# Editing a minibinder against a GNAT family N-acetyltransferase

A tyrosine, lying between two phenylalanines on one face of a strand, marks this site on a GNAT family N-acetyltransferase from Bacillales. The binder is a 63-residue miniprotein. All structures and binding changes described here are computed predictions, and none has been confirmed by measurement.

Target sequence: MSELLVLLFVYSFVTETENKLVGFIAAIGSKLKRNQHAVYLVLGVSEDYRGQGIATKLFNKLFVWAKDVGISRLGLMVIKGNTKAFNLYKKMGFVLKGEKIHSLKINEKFANEYYLYKLL

Starting binder sequence: QIVEKPFYYLFKAPADDDDADIAAIILDMLRSLMKEKGGNATEVKDLLEKLAKDNGPADFKYQ

Predicted complex (target, then binder):
Amino acid sequence: MSELLVLLFVYSFVTETENKLVGFIAAIGSKLKRNQHAVYLVLGVSEDYRGQGIATKLFNKLFVWAKDVGISRLGLMVIKGNTKAFNLYKKMGFVLKGEKIHSLKINEKFANEYYLYKLL
Amino acid sequence: QIVEKPFYYLFKAPADDDDADIAAIILDMLRSLMKEKGGNATEVKDLLEKLAKDNGPADFKYQ
Repeated sequence: MSELLVLLFVYSFVTETENKLVGFIAAIGSKLKRNQHAVYLVLGVSEDYRGQGIATKLFNKLFVWAKDVGISRLGLMVIKGNTKAFNLYKKMGFVLKGEKIHSLKINEKFANEYYLYKLL
Repeated sequence: QIVEKPFYYLFKAPADDDDADIAAIILDMLRSLMKEKGGNATEVKDLLEKLAKDNGPADFKYQ
């Protein structure tokens, strides 16, 4: 029997200042699964450039793209305790879905993660 | 200035893989690129293209 494979895609936006990458957002989704309406997001902003609205701009660009191509559900994950990121995601319309317990080990201590989602 | 790079990559993954696992890999790779302080939009494109080549064939439309 042939290996069962699925096709995944990545669509991304980046932010540059003076030819330096200072932020990114990427959507990861499937073209061959029943969850084609949903993507999972990853986002990062350089520490030196945080607090300048870069993440908000990246989210807004992604939201426009997602609506244009028929994506209706966005998901993301944030480490519990990253209060600034969590508050930003709530401001952008994300809602807490659940919590992973001890899903990470950072500096010899366990940490939990929140799963959030946004419907478009 | 936001640079729109519509990187459309096809990945072959086992049917039971979680999209979150792939997302974690991409996040780690992109974070590493930013920490190197020499990263740029071209390097993001090259990194995602390499990931797609290593995990499946794809033709890309790049703007």

Each trial edits the best design so far, called the template, and is compared with it. Edits always name binder residues.

Trial 1. V3->K/N40->I puts a charge on the binder's strand and a hydrophobic side chain in a loop. The starting design has no reliable placement on the target, so neither old residue has contacts to assign. The prediction for this pair gives its effect on binding as unfavorable. The variant cannot be placed either, which leaves the loss unexplained.

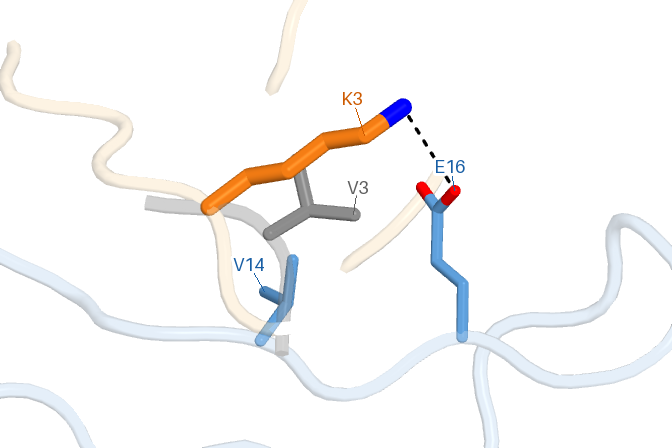
V3->K is shown with target V14 and E16, with the old side chain in gray, the new one in orange and target residues in blue. Here and below, any dashes link polar atoms that lie close in one sampled model; the text follows the consensus of the predictions, so the two can differ.

Trial 2. L30->V/L48->S shortens a leucine in each binder helix, neither with a known target partner. With these edits, the binder is predicted to grip the target worse. Its position remains uncertain. Valine and serine both suit helices less than leucine does, so a weaker fold is one possible cause.

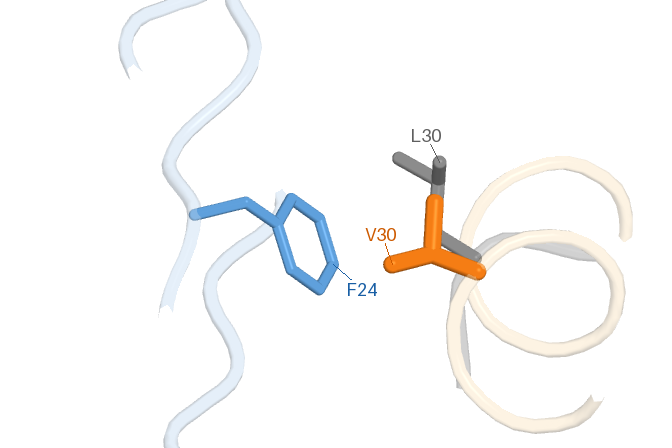
L30->V is shown with target F24.

Trial 3. Q1->V/Y9->F/A15->R/V44->E alters two loop positions, the strand and the second helix, all without established contacts. The combination is expected to lower affinity for the target. No dependable binding arrangement emerges, and the four effects cannot be separated.

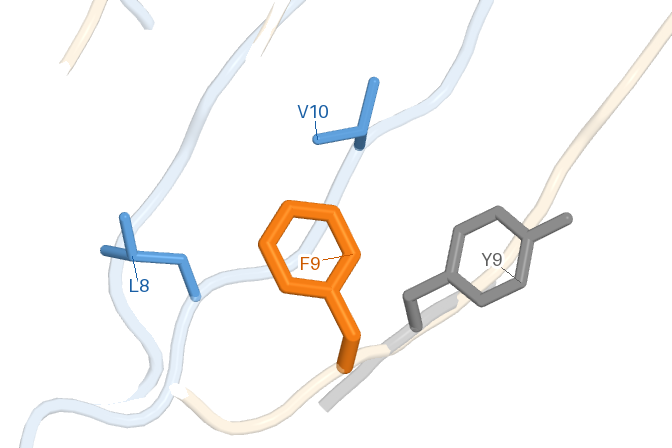
Y9->F is shown with target L8 and V10.

Trial 4. K5->N/A20->V removes a charge from the strand and enlarges an alanine in the first helix, again with no defined partners. The substitutions are roughly neutral with respect to predicted affinity. The complex is still unresolved, and the starting design remains the template.

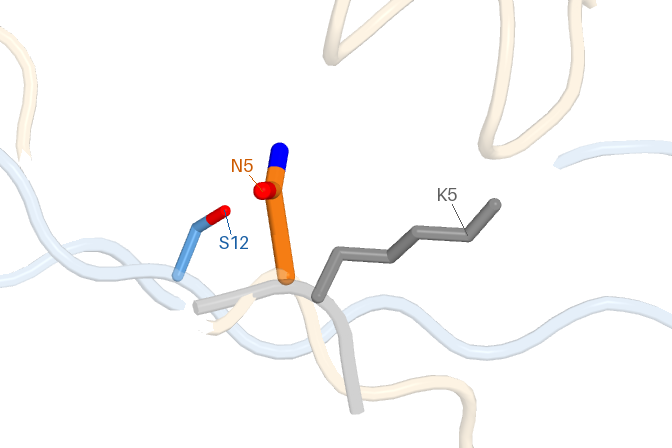
K5->N is shown with target S12.

Trial 5. F7->Y adds a hydroxyl to a strand phenylalanine whose target neighbors are unknown. The computed effect on binding is unfavorable. Without a trustworthy model of the complex, there are no contacts to explain why.

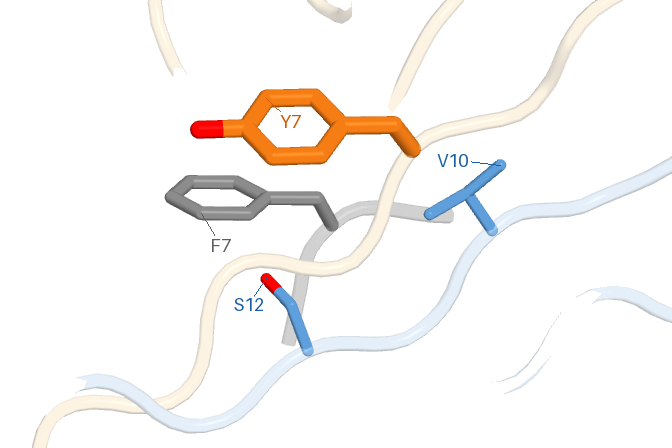
F7->Y is shown with target V10 and S12.

Trial 6. F11->W/D19->Y/M34->W/A41->K enlarges four residues across the strand and both helices, none with assigned contacts. With this set, the binder is modelled as gripping the target worse. It still finds no definite position. The added bulk may be hard to accommodate, but no single edit can be blamed.

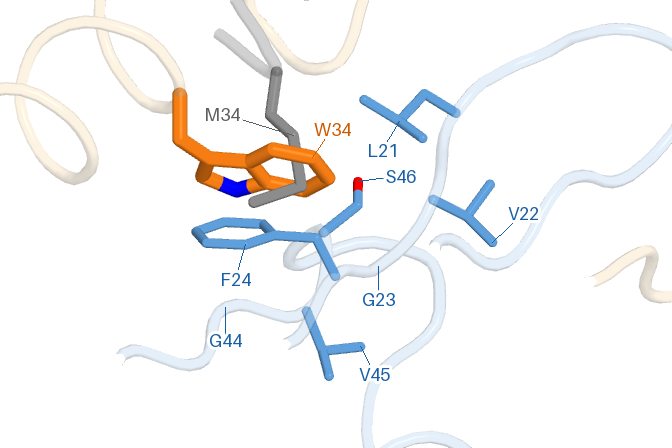
M34->W is shown with target L21 through F24 and G44 through S46.

Trial 7. P6->E/F7->Y/Y9->A/K12->Y rewrites four strand residues that have no established partners. These edits are expected to raise affinity, and the variant becomes the template. The binder now has a defined position, with its Y7 and A9 making backbone hydrogen bonds to target S12 and V10, respectively. Binder E6 hydrogen-bonds to target Y11 and rests against Y11 and F13, while binder Y12 covers target L5, V6 and L7. Removing proline plausibly helps the two strands pair, though no edit is isolated. F7->Y, unfavorable alone, is carried forward with the rest.

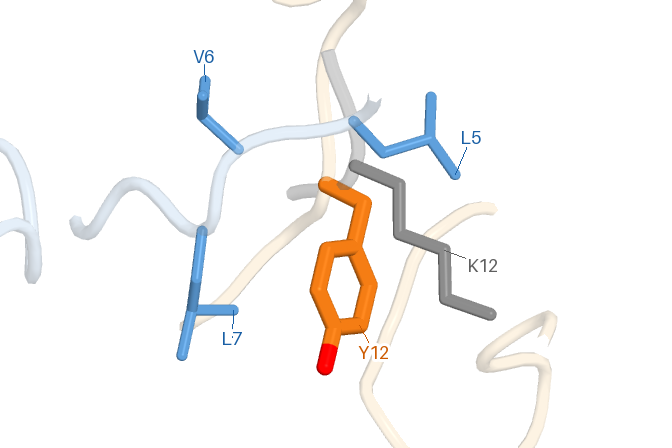
K12->Y is shown with target L5, V6 and L7.

Trial 8. A23->I enlarges a first-helix residue that lies against target Y40. The substitution reduces predicted affinity. Isoleucine keeps that contact and reaches target I28, but binder F11 loses target F9 and binder N40 loses target N19. The larger side chain may shift the binder enough to cost more elsewhere than it gains locally.

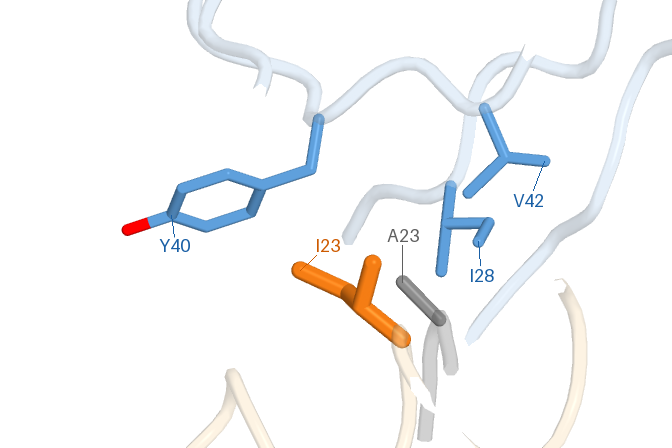
A23->I is shown with target I28, Y40 and V42.

Trial 9. N40->D puts a negative charge on a loop residue that touches target N19. The predicted effect on binding is unfavorable. The aspartate sits near target E16, also negative, and binder Y12 loses contact with target V6. Giving up the asparagine's contact probably matters, and charge repulsion may add to the cost.

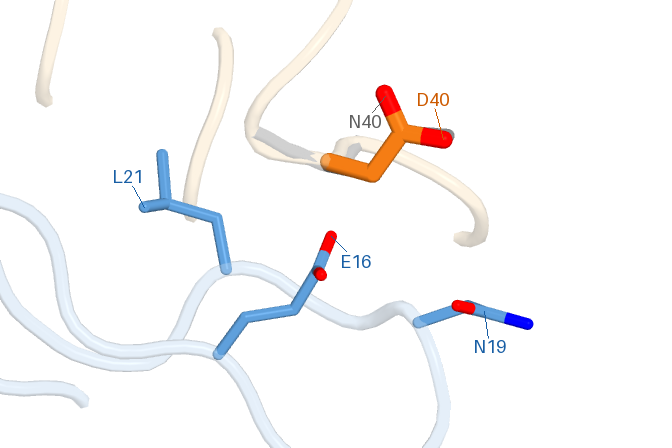
N40->D is shown with target E16, N19 and L21.

Trial 10. L48->V shortens the second-helix leucine that meets target V10. With this edit, the binder is predicted to grip the target worse, and it can no longer be placed reliably. Leucine's reach or its helix preference may be needed, which would also fit the earlier loss with a pair of edits including L48->S.

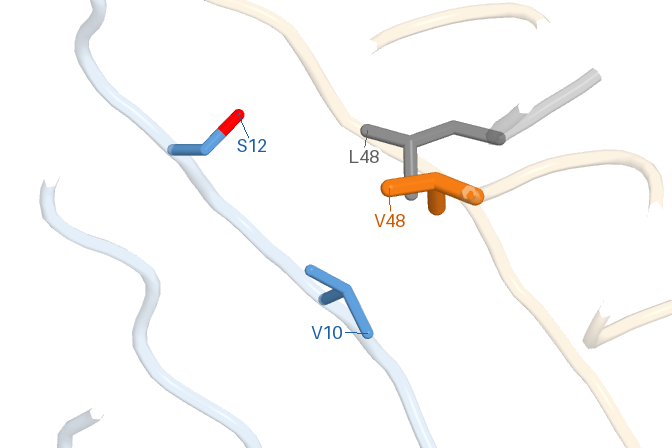
L48->V is shown with target V10 and S12.

Trial 11. K5->H replaces a strand lysine that pairs with the backbone of target V14 and forms a salt bridge with target E16. The edit is expected to raise affinity, and it joins the template. Histidine preserves the backbone bond, hydrogen-bonds to E16 and adds packing against V14. Its compact ring probably suits a spot where a hydrophobic residue neighbors an acidic one.

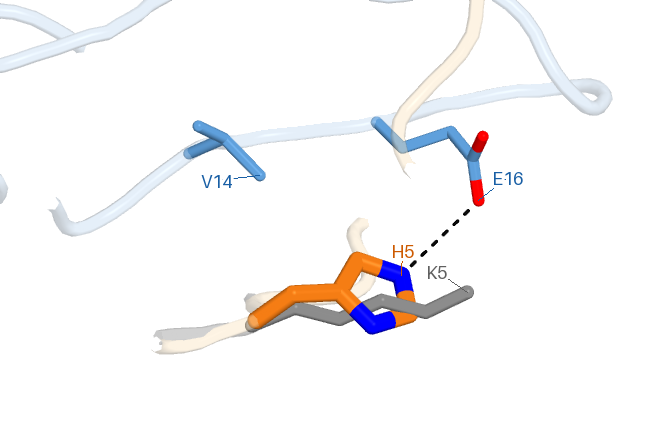
K5->H is shown with target V14 and E16.

Trial 12. E36->K reverses the charge of a loop residue with no persistent target contact. The substitution enhances predicted affinity and is carried forward. Lysine finds no lasting partner either, so contacts do not explain the gain. A longer-range electrostatic effect is possible.

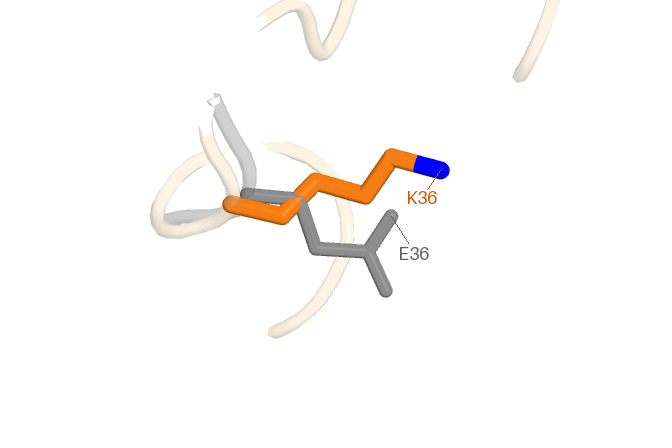
E36->K is shown with no target residue close enough to draw.

Trial 13. A41->L enlarges a second-helix alanine that touches target E16 and hydrogen-bonds to it through the backbone. The computed effect on binding is strongly unfavorable. Leucine contacts target V14 and E16, and binder I2 gains target I54, but the hydrogen bond at position 41 disappears. Binder H5 loses its V14 packing and E16 hydrogen bond, and binder G39 loses its backbone bond to target L21. Leucine appears to crowd a junction that needs a small residue.

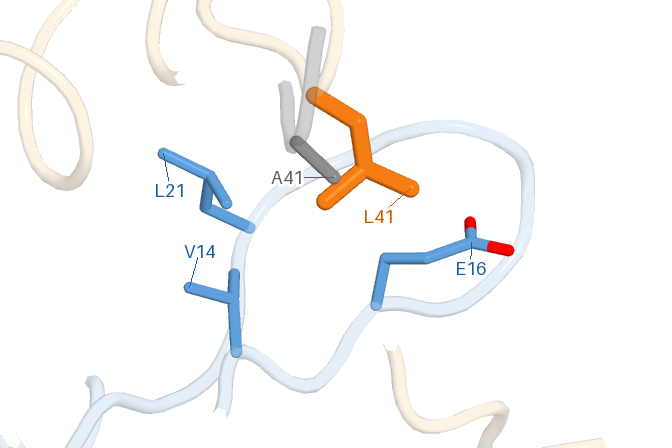
A41->L is shown with target V14, E16 and L21.

Trial 14. F11->P replaces a strand residue that pairs with the backbone of target L8 and lies against L8, F9 and V10. With proline, the binder is predicted to grip the target far worse, and its placement becomes uncertain. Proline lacks both the aromatic ring and a backbone amide hydrogen, so it probably undermines packing and strand pairing together.

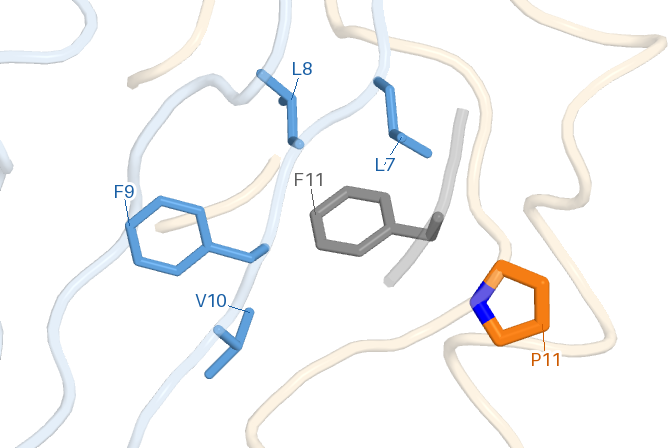
F11->P is shown with target L7, L8, F9 and V10, with the variant laid onto the earlier design's pose.

Trial 15. F11->Y/I22->V adds a hydroxyl to that same phenylalanine and trims a first-helix isoleucine touching target L8. The pair is expected to lower affinity sharply. Tyrosine keeps the backbone bond and the contacts with target L8 and V10 but loses F9, while valine still reaches L8. A hydroxyl may fit poorly in this hydrophobic patch, although the smaller valine could also contribute.

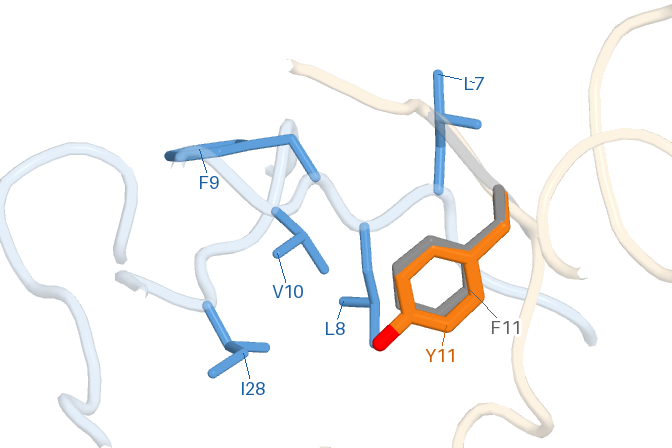
F11->Y is shown with target L7, L8, F9, V10 and I28.

Trial 16. N40->I, this time alone, replaces the loop asparagine beside target N19. The substitution greatly reduces predicted affinity, and the model no longer settles on a binding position. Since both aspartate and isoleucine fare worse, this loop seems to need asparagine's neutral polarity or the backbone shapes it permits.

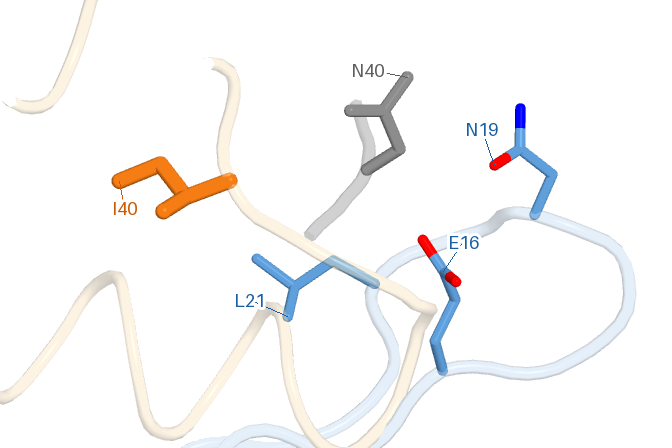
N40->I is shown with target E16, N19 and L21, with the variant laid onto the earlier design's pose.

Trial 17. L33->A trims a first-helix leucine that only grazes target L21. The predicted effect on binding is essentially null, and the template keeps leucine. Alanine makes similarly marginal contact, suggesting that this side chain adds little to the interface.

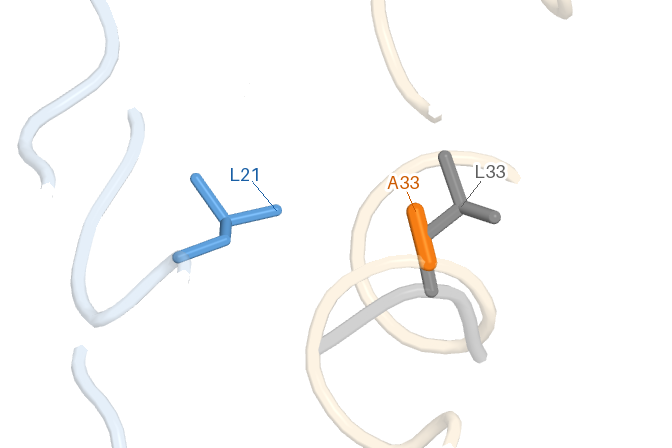
L33->A is shown with target L21.

Trial 18. E4->I/P14->R edits both ends of the strand. Binder E4 contacts target K57 and K61 and forms salt bridges with both, while binder P14 just brushes target L4, L5 and V6. With these edits, the binder is predicted to grip the target better, and both enter the template. Binder I4 nestles against target F13, T15 and K61, whereas binder R14 stays peripheral. Binder I2 also gains target I54, and binder Y7 adds a hydrogen bond to target S12. Hydrophobic packing may outweigh the lost salt bridges, but neither edit is tested alone.

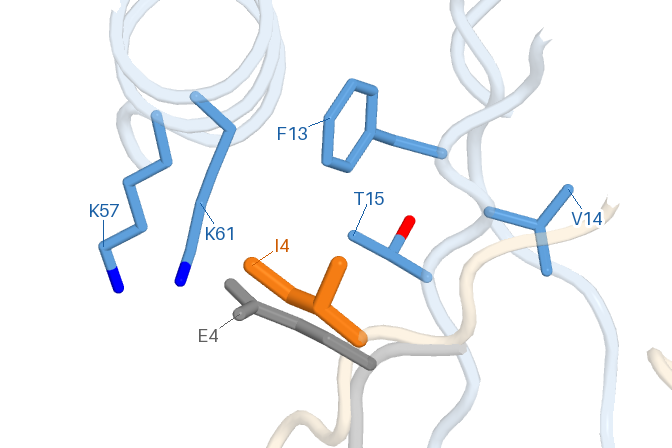
E4->I is shown with target F13, V14, T15, K57 and K61.

Trial 19. M34->F replaces a first-helix methionine surrounded by target L21, V22, F24, G44, V45 and S46. The edit is expected to lower affinity. Phenylalanine keeps those neighbors and adds target G23, while binder L33 settles against target L21 and binder D18 gains a salt bridge to target K100. However, binder I2 loses target I54, and binder L10 loses target L7 and K31. A rigid ring may displace the binder where flexible methionine adapts, consistent with the unfavorable set containing M34->W.

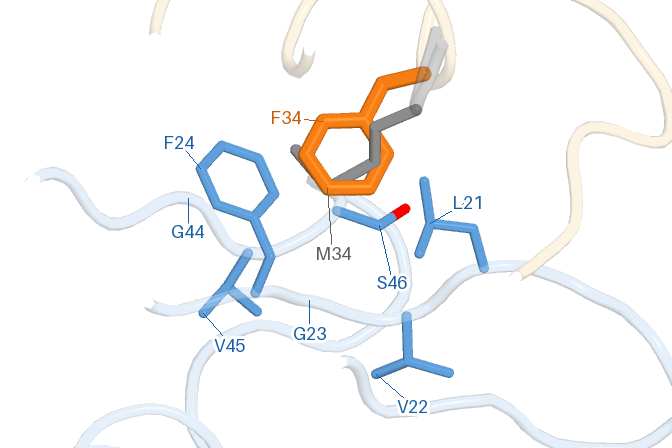
M34->F is shown with target L21 through F24 and G44 through S46.

The best design overall is the template from trial 18, which carries E4->I/K5->H/P6->E/F7->Y/Y9->A/K12->Y/P14->R/E36->K. It is predicted to bind far better than the start, and its interface is modelled with confidence.

Final binder sequence: QIVIHEYYALFYARADDDDADIAAIILDMLRSLMKKKGGNATEVKDLLEKLAKDNGPADFKYQ

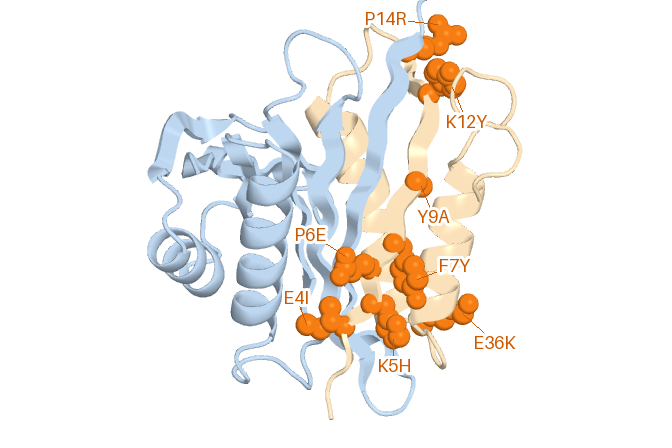
The final complex shows the target in pale blue and the binder in pale orange, with side chains that differ from the start as orange spheres.

Against this target, the predictions favor a binder with a long pairing strand. Binder positions 3, 5, 7, 9, 11, 13 and 15 make backbone hydrogen bonds to target E16, V14, S12, V10, L8, V6 and L4, in that order. Along the binder strand, they favor histidine at 5, which combines packing with hydrogen bonding, and phenylalanine at 11, against target L8, F9 and V10. Hydrophobic isoleucine at 4, glutamate at 6 beside target Y11, small alanine at 9 and aromatic tyrosine at 12 are supported only as parts of combined edits.

Beyond the strand, the predictions favor small residues at binder positions 23 and 41, flexible methionine at 34, neutral asparagine at 40 and leucine at 48. Lysine is preferred to glutamate at 36 despite having no steady contact, and 33 tolerates alanine. They disfavor proline at 11, an aromatic ring at 34, an acidic or branched hydrophobic residue at 40, and added bulk that gains a local contact while disturbing packing or hydrogen bonds elsewhere.